Interviewer: The target is a YCII-related domain-containing protein from Actinomycetes, possibly just one domain of it.

Target sequence: MNIAAVFYTYDSARADDLAAVRPKHRDFLRSLREEGKLLASGPLSPGGALIVVRARSEEEALVLLDGDPMRTAGLVTKRSARMWEPVIGPFGE

Starting minibinder: SENLTPEERRERIERLLPFFARALERFEAAIAAGNLTPEERVFHINNAEDYADELKEVGYFSPEQFDAIAAEIEAL

Backbone model:
Amino acid sequence: MNIAAVFYTYDSARADDLAAVRPKHRDFLRSLREEGKLLASGPLSPGGALIVVRARSEEEALVLLDGDPMRTAGLVTKRSARMWEPVIGPFGE
Amino acid sequence: SENLTPEERRERIERLLPFFARALERFEAAIAAGNLTPEERVFHINNAEDYADELKEVGYFSPEQFDAIAAEIEAL
Repeated sequence: MNIAAVFYTYDSARADDLAAVRPKHRDFLRSLREEGKLLASGPLSPGGALIVVRARSEEEALVLLDGDPMRTAGLVTKRSARMWEPVIGPFGE
Repeated sequence: SENLTPEERRERIERLLPFFARALERFEAAIAAGNLTPEERVFHINNAEDYADELKEVGYFSPEQFDAIAAEIEAL
């Protein structure tokens, strides 16, 4: 099973906009989880997010997240994906 | 809401509550330390609200309780 780690950088100068979109962002991620495509998501300290998805390539992972309200609202200033082999831990099981 | 058995729901709540409490403690400590950047503030709000929202999804908080909690977190 192929897994990708996707990293977001947020536009932290737009805190009010981030807060307004976040409920829709959570709904979007929960829909991916219901489809079996999301393994984990959470904010990164000191900023940004890590989103772990089932995808066969970095490109597929980014396409899967193209509909994220955070991205469509222009609040994600940078994103990148890396393929991940979760050899130790619960994600490979 | 997820389709959880009562026991699965109880187990999820028991795992989530300590993380929610820790998220609030970390945010309040960061505020008290006095040099919270806008990016760090966004992180702390997101972290605390995401745990609270998971507790709502498993039925620990009502939607109304979550809204009040989120407003309080955002006002810190």

Designer: All structures and binding effects here are predicted by computation, not measured.

Interviewer: The first mutant is N47K, in the binder's second helix, where Asn47 only grazes the target's Pro43. What happens?

Designer: Predicted binding is essentially unchanged, so the starting design remains the current lead. Lysine also just brushes Pro43, which suggests the position contributes little directly. Nearby, the binder's Asn46 loses its hydrogen bond to the target's Arg22.

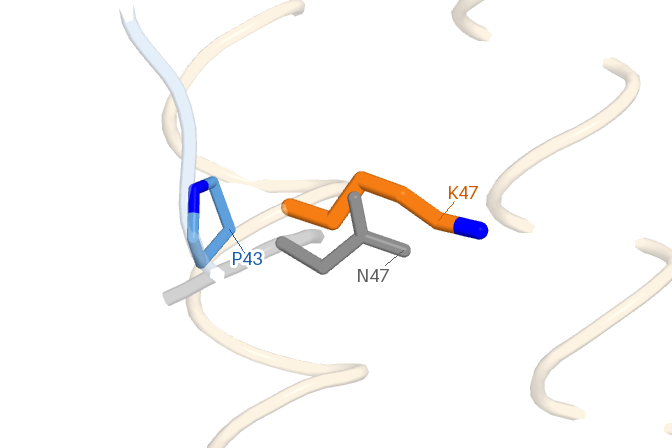
N47K beside the target's Pro43, with the old side chain gray, the new one orange and target residues blue. Each close-up shows one of several predicted models, with close polar atoms joined by dashes; only those that persist from model to model count as bonds in the text.

Interviewer: In the same helix, the binder's Phe43 rests against the target's Pro43, Leu44 and Ser45. What about F43M?

Designer: It scores far below the current lead, and the model finds no reliable placement for the binder. Methionine is hydrophobic but flexible, and probably cannot replace a broad, rigid ring lying on this stretch of strand and loop.

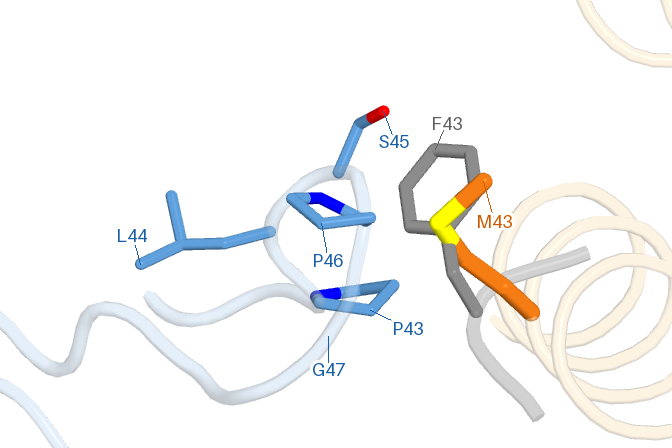
F43M with target residues Pro43 through Gly47.

Interviewer: The binder's Pro38, earlier in that helix, lightly touches Ser12 in a target loop. How does P38M fare?

Designer: It is about as likely to bind, by the model, and is not kept. Met38 reaches the target's Ala15, and the binder's Glu57 gains a salt bridge to the target's Arg30. Extra contacts evidently need not bring a predicted gain.

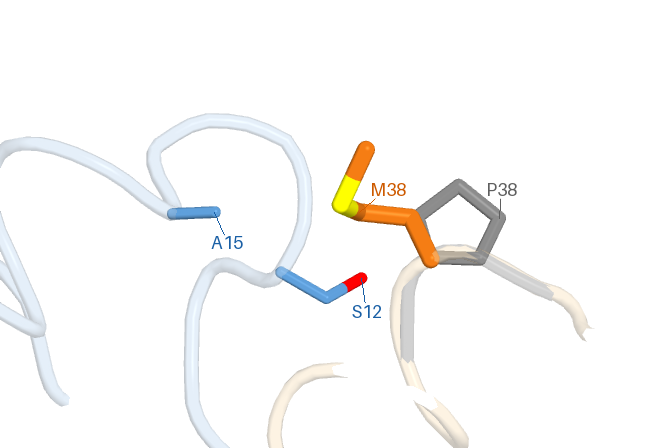
P38M with the target's Ser12 and Ala15.

Interviewer: The binder's Asp53 lies against the target's Arg26 and forms salt bridges with it and Arg30. What does D53N do?

Designer: It is computed to be strongly unfavorable, with no trustworthy bound arrangement. Asparagine keeps roughly the shape but loses the charge, so it may offer too little to these arginines on the target's helix.

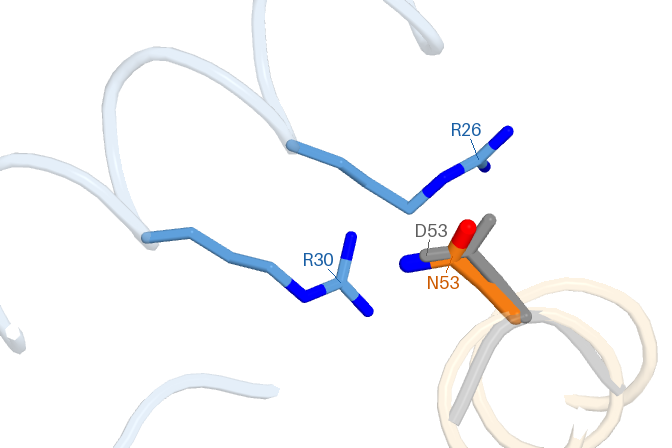
D53N, laid onto the earlier design's pose, with the target's Arg26 and Arg30.

Interviewer: And D53W, replacing that same arginine-bound aspartate?

Designer: It scores about level with the current lead, which stays. Tryptophan lies against the target's Arg26 and Arg30. Among the binder's glutamates, Glu49 gains a bridge to Arg26 and Glu57 one to Arg30, while Glu54 loses its bridge to Arg30. Charge at position 53 is therefore dispensable in the model. A large aromatic face, well suited to arginine, may compensate in a way asparagine cannot.

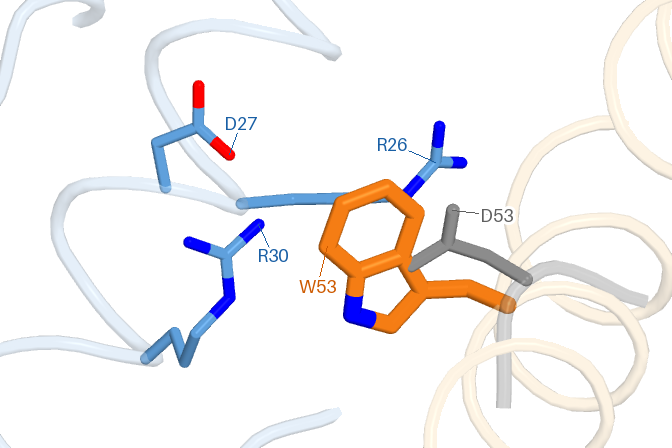
D53W with the target's Arg26, Asp27 and Arg30.

Interviewer: Back to the binder's Phe43, on the target's Pro43, Leu44 and Ser45. How about F43N?

Designer: Predicted binding is sharply reduced, and the complex cannot be modelled with confidence. Both a small polar residue and a flexible hydrophobic one fall short here, so the ring's size and shape probably matter.

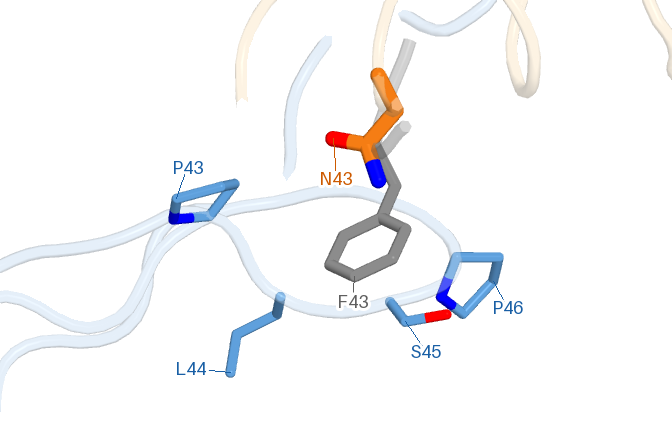
F43N with target residues Pro43 through Pro46.

Interviewer: Farther along the helix, the binder's Glu57 leans on the target's Arg30. What comes of E57R?

Designer: It underperforms in silico. Arg57 still touches Arg30, but puts positive charge close to both it and the target's Arg33. Repulsion is the likely cost, even though the binder's Arg12 no longer sits near Arg33.

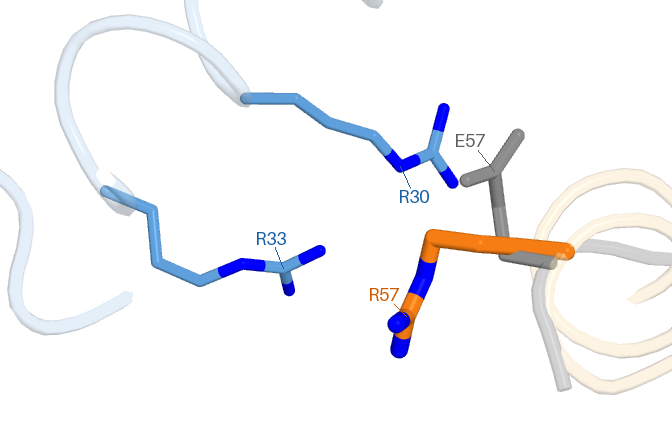
E57R with the target's Arg30 and Arg33.

Interviewer: The binder's Glu40 makes only glancing contact with Pro46 in a target loop. What about E40N?

Designer: That scores below the current lead. Asn40 grazes Pro46 just as before, and salt bridges actually appear from the binder's Glu49 and Glu74 to the target's Arg26 and Arg22, respectively. The contacts do not explain the decline.

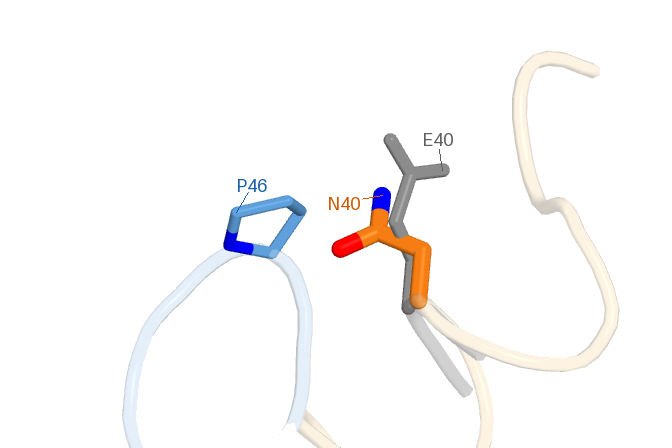
E40N beside the target's Pro46.

Interviewer: The binder's Asp50 forms a salt bridge with the target's Arg26. How does D50S compare?

Designer: It is less likely to bind, by the model, and its position on the target becomes uncertain. Serine is short and neutral, so losing the charge pairing is a plausible cause.

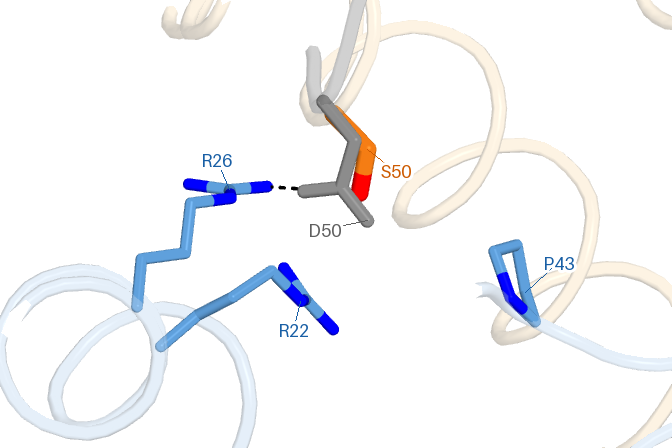
D50S with the target's Arg22, Arg26 and Pro43.

Interviewer: The binder's Val42 touches Leu18 on a target helix. What does V42I give?

Designer: Predicted binding is improved, and this mutant becomes the current lead. Ile42 keeps the contact with Leu18 and also reaches the target's Ser12 and Ala15. The extra methylene probably fills this largely nonpolar patch better while preserving valine's branched shape.

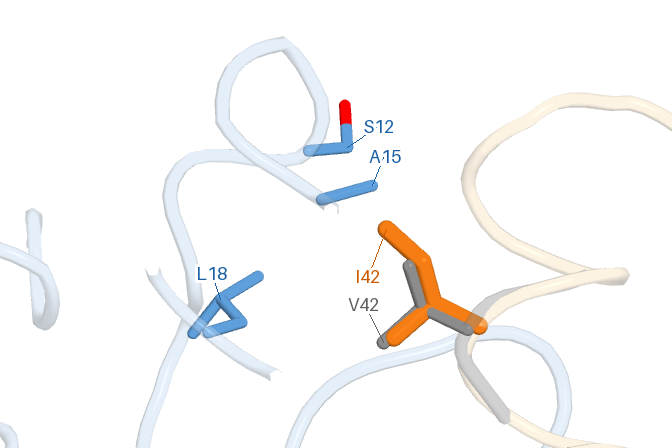
V42I with the target's Ser12, Ala15 and Leu18.

Interviewer: The binder's Asn46 sits against the target's Arg22 and Pro43, hydrogen bonding to the arginine. What about N46D?

Designer: It outperforms the current lead in silico and is carried forward with V42I. Asp46 keeps both neighbors and now forms a salt bridge with Arg22. Adding a complementary charge without extra bulk likely explains the gain, although the binder's Glu40 slips away from the target's Pro46.

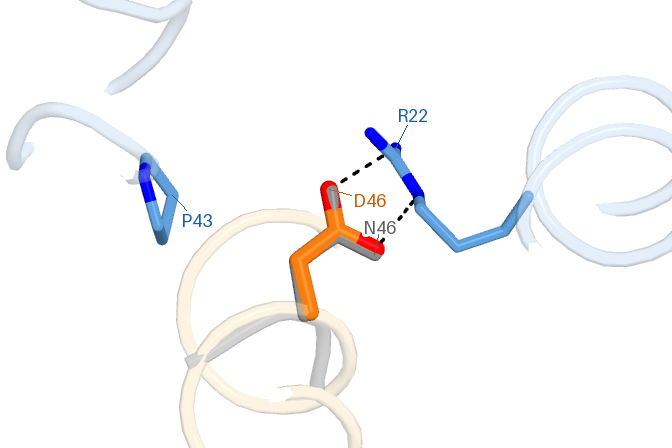
N46D with the target's Arg22 and Pro43.

Interviewer: With Asp46 now on the target's Pro43 and paired with Arg22, what does D46Y do?

Designer: It scores far below the current lead. Tyrosine touches Arg22, Pro43 and the target's Tyr10, but cannot form the salt bridge, which passes to the binder's Asp50. Meanwhile the binder's Ile42 loses the target's Leu18. I infer that the ring is too bulky for a site that suits asparagine and especially aspartate.

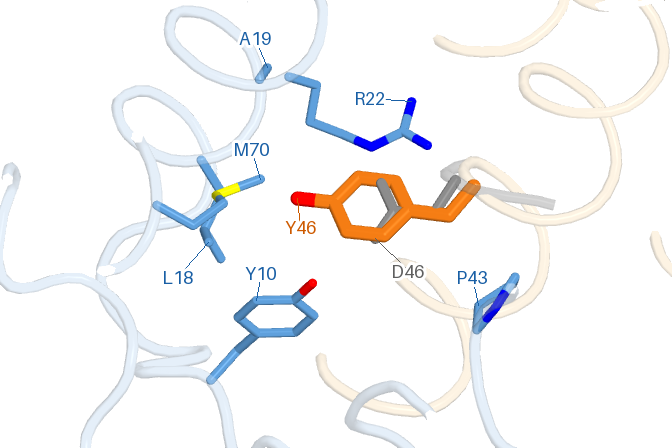
D46Y with the target's Tyr10, Leu18, Ala19, Arg22, Pro43 and Met70.

Interviewer: The binder's Asn47 still just skims the target's Pro43. How does N47P fare?

Designer: It is computed to be highly unfavorable, and no dependable complex emerges. Since lysine is tolerated here, the backbone is the likely problem. Proline lacks the amide hydrogen needed within a helix and may distort the one carrying most of the interface.

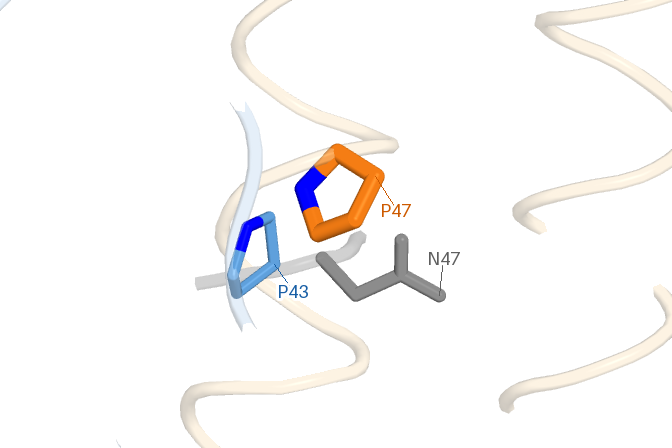
N47P beside the target's Pro43.

Interviewer: In the current lead, the binder's Glu49 has a salt bridge to the target's Arg26. What about E49Q?

Designer: Predicted binding hardly moves, and the mutation is not kept. Gln49 hydrogen bonds to Arg26, while the binder's Glu74, in the third helix, gains a bridge to the target's Arg22. These may together offset the lost charge.

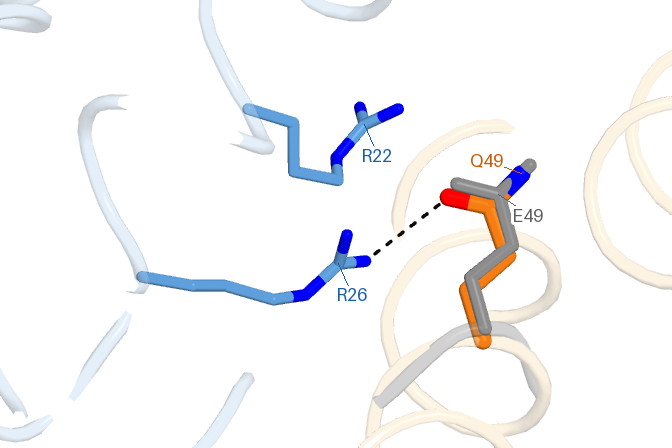
E49Q with the target's Arg22 and Arg26.

Interviewer: Now E39A and I45V together, both in the binder's second helix. Glu39 lies against the target's Pro46 and Gly47, and Ile45 has no consistent target contact.

Designer: The pair is computed to be favorable, and both mutations enter the current lead. Ala39 stays on Pro46 and forms a backbone-to-backbone hydrogen bond with Gly47, while Val45 grazes the target's Arg22. A smaller residue at 39 may let the helix settle closer to the loop, but neither mutation appears alone, so the credit cannot be divided.

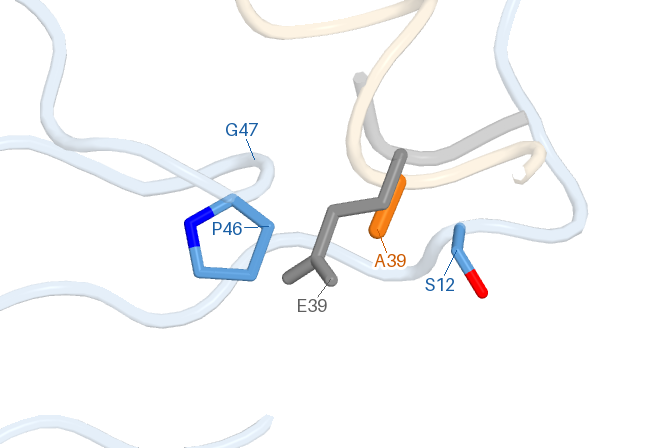
E39A with the target's Ser12, Pro46 and Gly47.

Interviewer: What about D50E with F66L? The binder's Asp50 bridges to the target's Arg26, which Phe66, in the third helix, only brushes.

Designer: This mutant is much less likely to bind, by the model. Glu50 loses the bridge and merely grazes the target's Arg26, Ser41, Gly42 and Pro43. Leu66 makes no lasting target contact, and the binder's Ala39 loses its packing on the target's Pro46. The longer acid may fit poorly, or leucine may disturb the binder's own packing. The two effects cannot be separated.

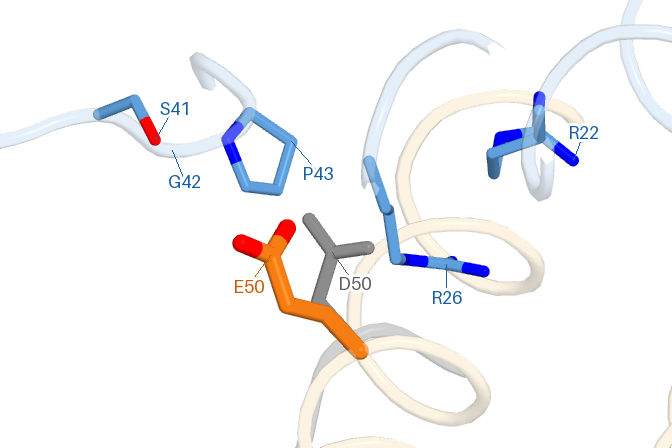
D50E with the target's Arg22, Arg26, Ser41, Gly42 and Pro43.

Interviewer: And E49Q with F66W? The binder's Glu49 now bridges to the target's Arg22 and Arg26, and Phe66 lightly touches Arg26.

Designer: Predicted binding is greatly reduced, so neither is kept. Gln49 only skims those arginines, and Trp66 skims Arg26. The binder's Asp46 gains a bridge to Arg26, but its Pro38 and Ala39 lose their packing on the target's Ser12 and Pro46, respectively. E49Q alone is neutral in an earlier lead, which casts suspicion on the bulky tryptophan. However, Glu49 has a larger role in this lead, so either mutation could contribute.

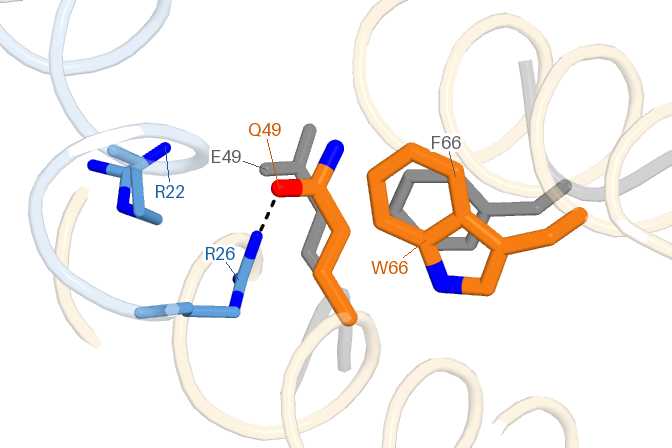
E49Q and F66W with the target's Arg22 and Arg26.

Interviewer: Which design comes out best overall?

Designer: The one carrying E39A, V42I, I45V and N46D. It scores far above the starting design, and its interface is predicted with confidence.

Final sequence: SENLTPEERRERIERLLPFFARALERFEAAIAAGNLTPAERIFHVDNAEDYADELKEVGYFSPEQFDAIAAEIEAL

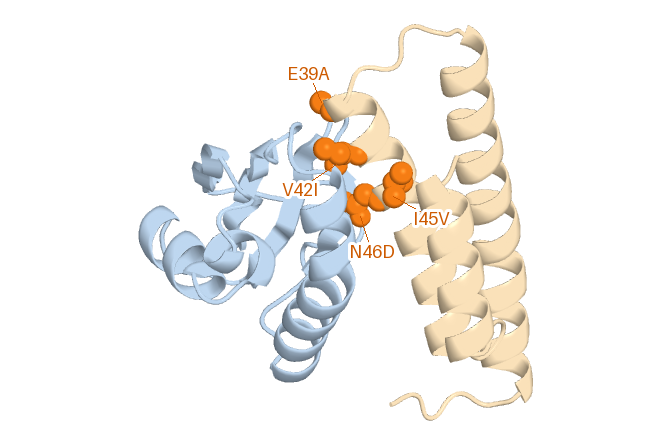
The whole final complex, with the target pale blue, the binder pale orange and side chains that differ from the start as orange spheres.

Interviewer: What does this target want from a binder?

Designer: The predictions favor a helix that packs closely at one end and presents acids along the rest. They favor phenylalanine at binder position 43, over the target's Pro43, Leu44 and Ser45, and isoleucine at 42, against the target's Ser12, Ala15 and Leu18. Alanine at 39, with its backbone bonded to the target's Gly47, is favored in combination with valine at 45.

For the target's arginines, the model prefers aspartate at binder position 46, facing Arg22, and at 50, facing Arg26. Position 53 takes aspartate or tryptophan against Arg26 and Arg30, and the binder's Glu49, Glu54 and Glu57 complete the acidic face. Glu40 is worth keeping, though the reason is unclear.

The predictions argue against methionine or asparagine at binder position 43, a bulky ring at 46, proline at 47, serine at 50, asparagine at 53 and positive charge at 57. Replacing the binder's Phe66 also calls for caution, although the evidence there comes only from paired mutations.